Binder design against the F5/8 type C domain-containing protein from Hanamia caeni

Target sequence: MIFFFLISAGAQAQSNNAGKIQIDNFRVSEIQNKINIGWSTNSGQATNYFEVQKSVDGKNFRTIAYVLGPDPAKPGCECFGCFDKKDSKTQISYYRLKHLDFNGGIQFSEIKMFALK

Starting binder sequence: MTFTVEDEDGRVLARLRYRNGQIVLQLDGEEYEEPALELIRYILKHGSPPFEKLKELLEEFFGDDVVKYDDDDDDD

The two are predicted to dock like this:
Amino acid sequence: MIFFFLISAGAQAQSNNAGKIQIDNFRVSEIQNKINIGWSTNSGQATNYFEVQKSVDGKNFRTIAYVLGPDPAKPGCECFGCFDKKDSKTQISYYRLKHLDFNGGIQFSEIKMFALK
Amino acid sequence: MTFTVEDEDGRVLARLRYRNGQIVLQLDGEEYEEPALELIRYILKHGSPPFEKLKELLEEFFGDDVVKYDDDDDDD
Repeated sequence: MIFFFLISAGAQAQSNNAGKIQIDNFRVSEIQNKINIGWSTNSGQATNYFEVQKSVDGKNFRTIAYVLGPDPAKPGCECFGCFDKKDSKTQISYYRLKHLDFNGGIQFSEIKMFALK
Repeated sequence: MTFTVEDEDGRVLARLRYRNGQIVLQLDGEEYEEPALELIRYILKHGSPPFEKLKELLEEFFGDDVVKYDDDDDDD
């Protein structure tokens, strides 16, 4: 006997999107000999507090910037960013964002890699 | 508006940019991590302070002899 259902409910690998902010356009790129780190959010419920974290081994991250509030020069955009200096001794750097809400919730972005050319 | 913290060799150990209530605080290393967290905790609790209060907090948490005020900084 084949039980060909059911399934449907099994497609819910949605894990944990409820209450989670949406981080869009997370970019790490070189601009004018600096490492530019930028992102935006689409949620009016997001707190405006992020940490930019950096790693040189992909495992151990430290906070290099604390970013509070969107860029006021870009009204209508909840756009955020900072820069990092290039380190000639480090061929590969890894970056991620840590978002903290005021209730202690923590969310991490995907990891982006920057490599010296 | 930018504030910097430098070591005795002129290396920038911390930099804070303040623009219309936005704060971006950047650290180079771990030396000033604890003062940075004190400042961040204050701002999360009380909101982004006006410029004169922010200056007082920076001097209190980071030390008055190490904070340098730069009014013409075009920090990109």

All structures and binding changes described here come from computation, and none was measured in the laboratory.

1. What does Q22H, in the binder's third strand, do to binding? Prediction: The mutation is expected to enhance affinity. Q22 hydrogen-bonds to the backbone of target G69 and lies against target G69, P70 and P72. Histidine bonds to the P70 backbone instead, keeps P72 and reaches target F80, while binder N20 loses contact with P72 and binder L25 and L27 with target Y66. A flat ring that can also hydrogen-bond may suit this proline-rich loop. This candidate becomes the parent sequence.

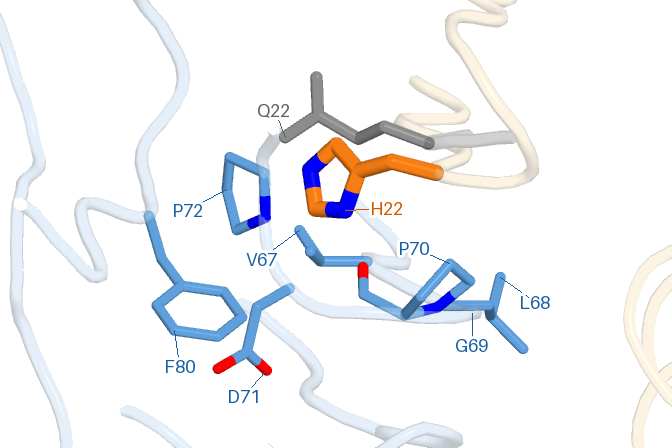
Q22H, with the old side chain in gray, the new one in orange and target residues, including G69, P70, P72 and F80, in blue. Only one of the repeated predictions is pictured each time, with dashes for its possible hydrogen bonds; the text counts only contacts that most of the models share.

2. How does Q26A, farther along that strand, compare with the parent sequence? Prediction: It is computed to be strongly unfavorable. Q26 rests against target A65 and hydrogen-bonds to the backbone of target F83. Alanine can do little more than graze target I64 and A65, and the binder shifts. In this sequence context, the glutamine may help hold the strand in place.

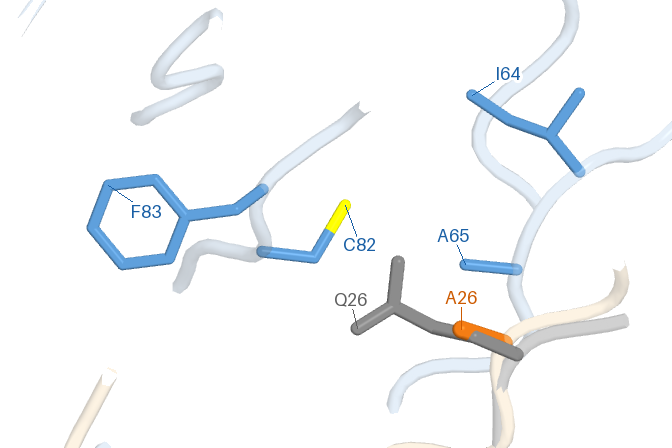
Q26A near target I64, A65, C82 and F83.

3. What happens when I23V shortens a third-strand side chain by one carbon? Prediction: Affinity is expected to fall. Like isoleucine, valine pairs its backbone with target L68 and touches that leucine's side chain. The contacts do not explain the loss, though the smaller residue may fill the space less well.

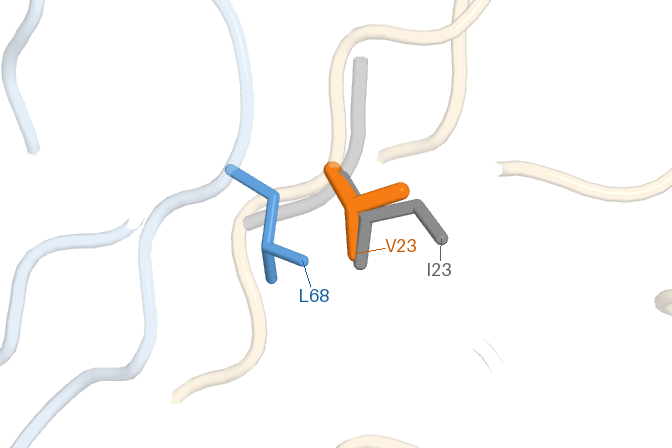
I23V beside target L68.

4. What is the effect of L27V, also in the third strand? Prediction: This mutation is computed to be unfavorable. The backbone hydrogen bond to target I64 persists, and valine adds nonpolar contact with that residue. However, binder H22, Q26 and I43 lose their contacts with target F80, A65 and L68, respectively. The shorter, branched side chain may alter how the strand sits.

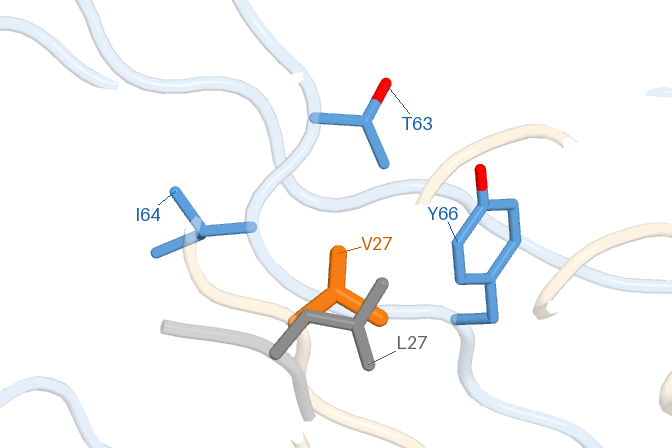
L27V with target T63, I64 and Y66.

5. How does L25I+L27S+L37N+I43M, spanning the third strand and first helix, fare? Prediction: A large reduction in affinity is expected. Binder I25 keeps its backbone bond to target Y66 and gains side-chain contact there, but S27 loses the backbone bond to target I64. Binder N37, like the leucine before it, only brushes Y66, and M43 preserves contact with target L68. Weaker strand pairing is a plausible cause, although no mutation is isolated.

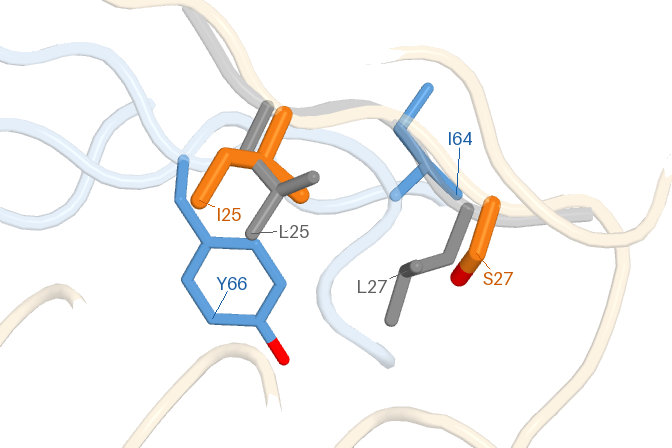
L25I and L27S near target I64 and Y66.

6. What follows from N20D+L25I+Q26E+S48E, which adds acidic residues to two loops and the third strand? Prediction: The combination is computed to be unfavorable. Binder D20 gains contact with target P72, and I25 stays paired with target Y66. Binder E26 retains the bond to the target F83 backbone but leaves target A65, while E48 loses serine's faint contact with target G69 and P70. Extra negative charge may be unwelcome near target D71, but the mutations' effects cannot be separated.

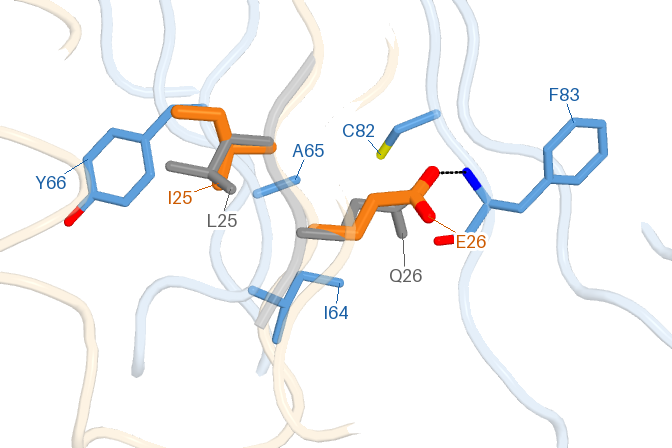
Q26E and L25I with target A65, Y66 and F83.

7. What about G21K+I23E+L25I+Q26M, in and just before the third strand? Prediction: This candidate is expected to reduce affinity sharply. Binder K21, like glycine, only skims the target, and I25 adds contact with target Y66. Binder E23 keeps its contacts with target L68 but places a charge against that nonpolar residue. Binder M26 loses glutamine's bond to the target F83 backbone and its close fit with target A65. Either of these last changes could contribute.

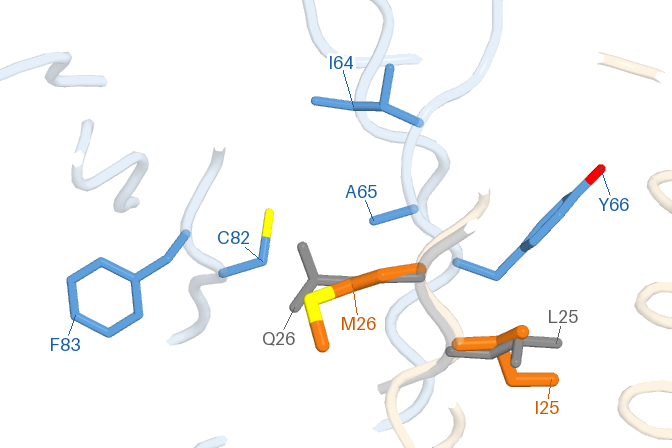
Q26M and L25I near target I64, A65, Y66 and F83.

8. Does E33D, in the first helix, change binding? Prediction: It is computed to be highly unfavorable. Binder E33 has no persistent target contact, and aspartate only grazes target Y66. Yet the binder moves, with its H22 leaving target P70 and P72 and its R19 meeting target G81, C82 and F83. Local contacts do not explain this; aspartate's lower helix propensity is one possible cause.

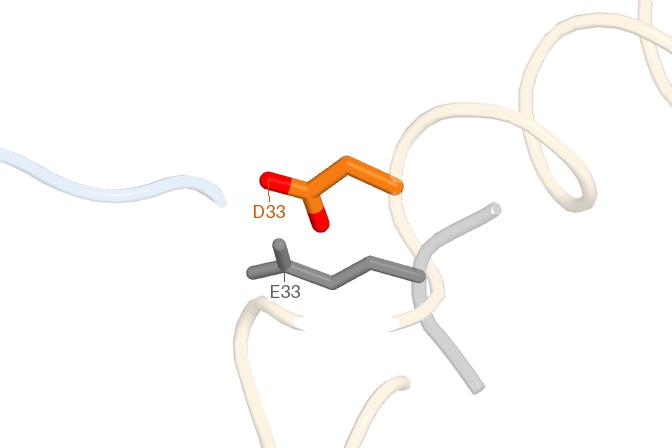
E33D, with no target residue close enough to be drawn.

9. How does L25F+D28Y+I40T+L44M, spread over strand, loop and helix, compare? Prediction: Affinity is expected to drop substantially. The binder docks differently, with its F25 backbone pairing with target L68 in place of Y66. Binder Y28 trades a salt bridge to target K85 for contacts with target A65, C82 and F83. Binder T40 gives up isoleucine's close fit against target Y49, Y66 and L68, and M44 moves from Y49 to target A46 and T47. Together, the mutations appear to disrupt both strand alignment and helix packing.

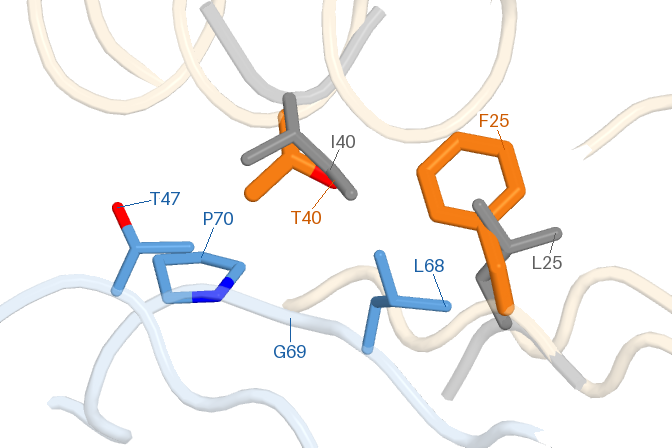
L25F and I40T near target T47, L68, G69 and P70, with the old binder laid onto the new pose.

10. What does the polar substitution I23N do in the third strand? Prediction: The change is computed to be very unfavorable. Asparagine keeps the backbone bond to target L68 but loses the side-chain contact, and the binder shifts, separating its H22 from target P72. Together with I23V, this suggests that position 23 needs enough nonpolar bulk to cover L68.

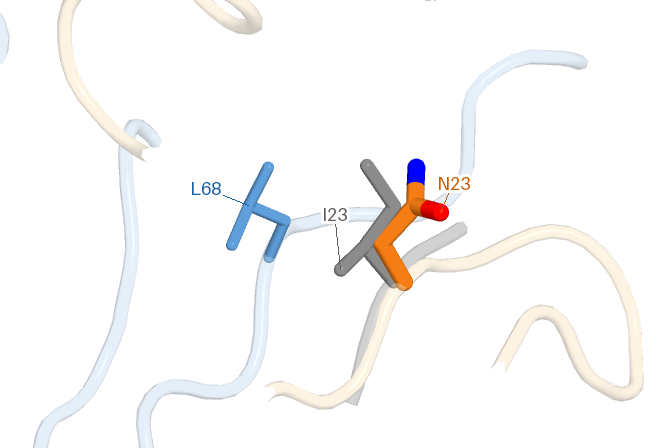
I23N next to target L68.

11. What comes of N20F+H22W+Q26Y+L27W, which places large aromatics in and near the third strand? Prediction: The set is expected to reduce affinity. Binder F20 finds no lasting partner, while W22 lies along target P70 to P72 without histidine's hydrogen bond. Binder Y26 exchanges target A65 and F83 for I64 and D84, and W27 spreads across target T63 to Y66. The binder is displaced and its I43 leaves target L68, so broader contact may come at the expense of fit.

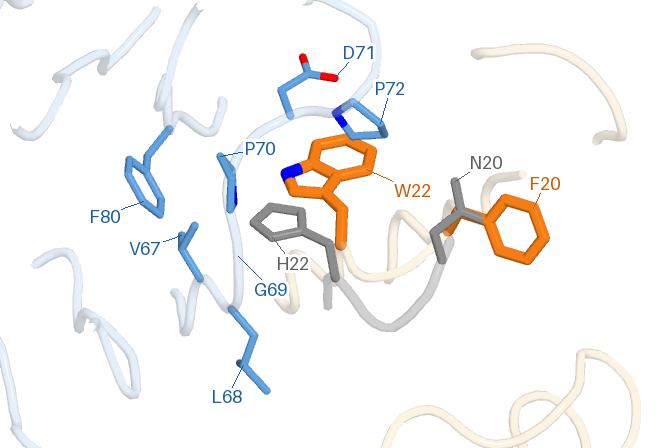
H22W and N20F near target P70, D71, P72 and F80.

12. How does L25T, in the middle of the third strand, affect binding? Prediction: A steep loss of affinity is expected. Both residues make the same backbone bond to target Y66, so that contact offers no explanation. Elsewhere, binder H22 leaves target F80 and binder Q26 leaves target A65. Leucine may support the strand through nonpolar packing within the binder, which a small polar residue would supply poorly.

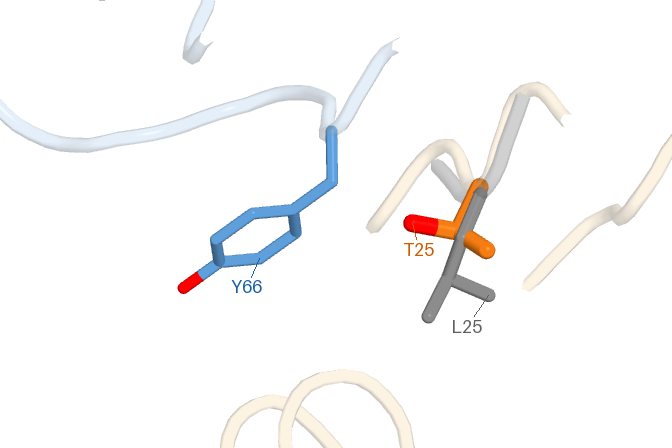
L25T beside target Y66.

13. What is the result of H22Q+I43K+L44I+S48F, which alters the third strand, the first helix and a loop? Prediction: It is computed to be unfavorable. As the binder repositions, its Q22 leaves target P70 and P72, keeps F80 and bonds to the target C79 backbone. Binder K43 retains target L68 and adds hydrogen bonding to target N48, I44 loses target Y49, and F48 settles against target L68, G69 and D71. Undoing Q22H may account for part of the loss.

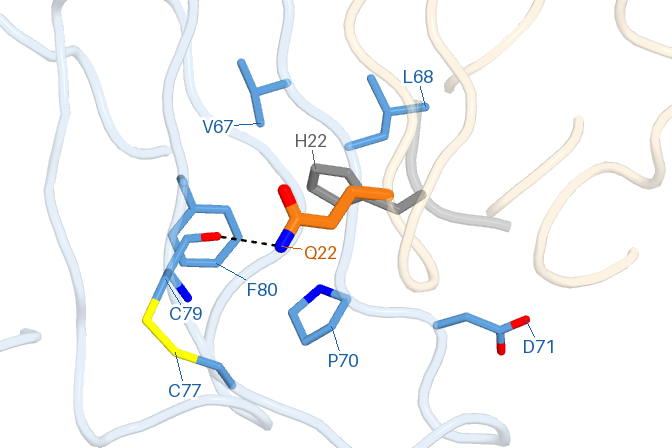
H22Q with target P70, D71, C79 and F80.

14. What happens with V24A, in the third strand? Prediction: The mutation is expected to reduce affinity greatly. Binder V24 sits against target V67, whereas with alanine no reliable binding arrangement emerges, so new contacts cannot be assigned. Valine's branched, nonpolar side chain probably both favors the strand shape and fits its neighbor on the target.

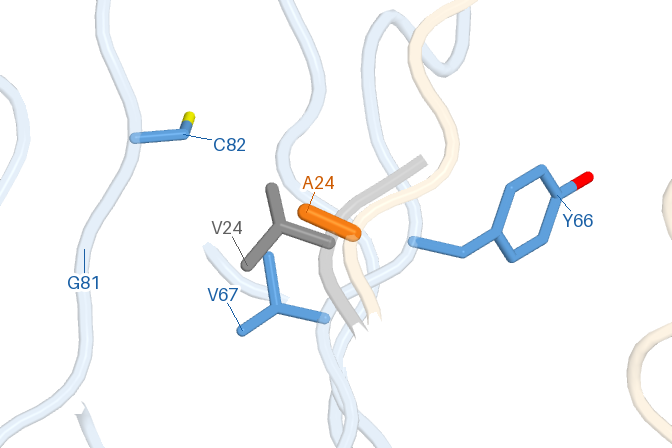
V24A near target Y66, V67, G81 and C82.

15. How does Q26A+L44A+D65V+D76Q, touching the third strand, first helix and acidic tail region, perform? Prediction: The combination is expected to enhance affinity. Binder A26 gives up its hold on target A65 and F83, and A44 only brushes target Y49. Binder positions 65 and 76 have no stable target contact before or after. The binder resettles, with its R19 forming a salt bridge to target D71 and its H22 bonding to the target G69 backbone instead of P70. Since Q26A alone is computed to be strongly unfavorable, the other mutations evidently change its context, though none can be credited individually. This candidate becomes the parent sequence.

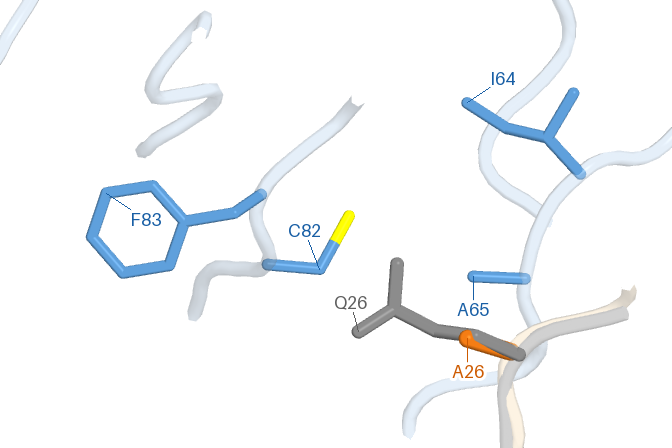
Q26A with target I64, A65, C82 and F83.

16. What does I23W+V24L+I40Y+R41Y do to the new parent sequence, through its third strand and first helix? Prediction: It is computed to be severely unfavorable. In the parent sequence, binder I23 pairs with target L68, V24 meets target V67, I40 lies against target Y49 and Y66, and R41 hydrogen-bonds to Y49. The candidate yields no dependable docked structure. Bulkier side chains may overcrowd this surface, but which mutation matters is unresolved.

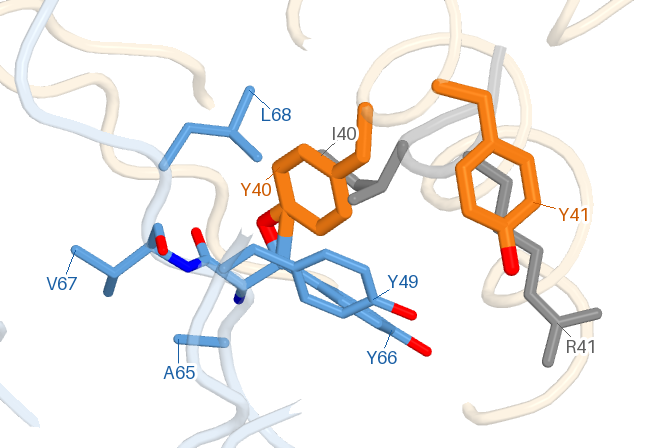
I40Y and R41Y near target Y49, Y66 and L68.

17. What is the effect of E30D, in a binder loop? Prediction: Affinity is expected to stay about the same. Binder E30 touches target R62 and forms a salt bridge with it, while the shorter aspartate makes no consistent contact. That bridge seems to contribute little, as is common for exposed charge pairs. The parent sequence is retained.

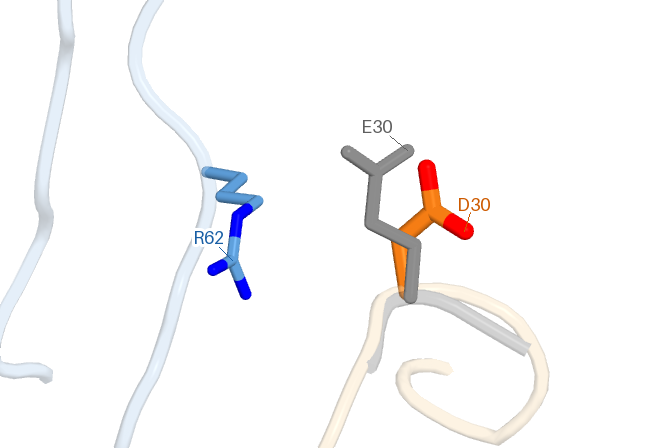
E30D and target R62.

The best design overall is candidate 15, which carries Q22H+Q26A+L44A+D65V+D76Q. Its modelled interface is confident, and its predicted binding is far better than that of the starting binder.

Final binder sequence: MTFTVEDEDGRVLARLRYRNGHIVLALDGEEYEEPALELIRYIAKHGSPPFEKLKELLEEFFGDVVVKYDDDDDDQ

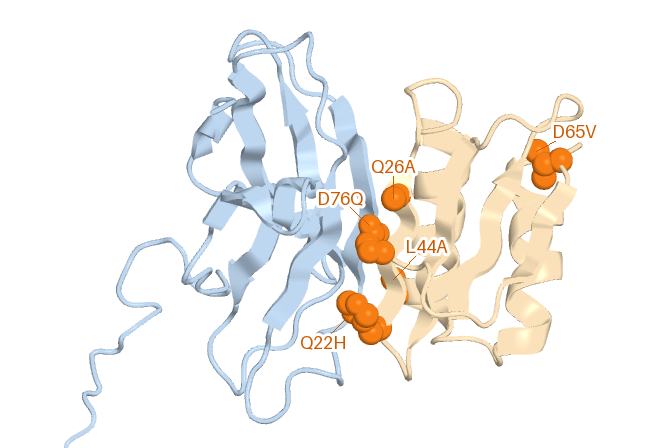
The whole final complex, with the target in pale blue, the binder in pale orange and side chains that differ from the start as orange spheres.

For this target, the predictions favor a binder strand whose positions 23, 25 and 27 pair through the backbone with target L68, Y66 and I64. Side chains matter along that strand too: isoleucine at 23, valine at 24 against target V67, and leucine at 25 and 27 each outperform the smaller or more polar replacements tried alone. Histidine is preferred to glutamine at binder position 22, beside the target loop from G69 to P72.

In the final model, binder A36, L37 and I40 provide a nonpolar helix face against target Y66, with L37 and I40 also meeting target Y49, to which binder R41 hydrogen-bonds. Binder R19 and D28 form salt bridges with target D71 and K85. None of these is tested alone, while the bridge from binder E30 to target R62 appears dispensable.

The predictions favor keeping glutamate at binder position 33, and support alanine at 26 only alongside its companion mutations. They argue against shrinking the strand's nonpolar residues, making them polar, or introducing several bulky aromatics at once.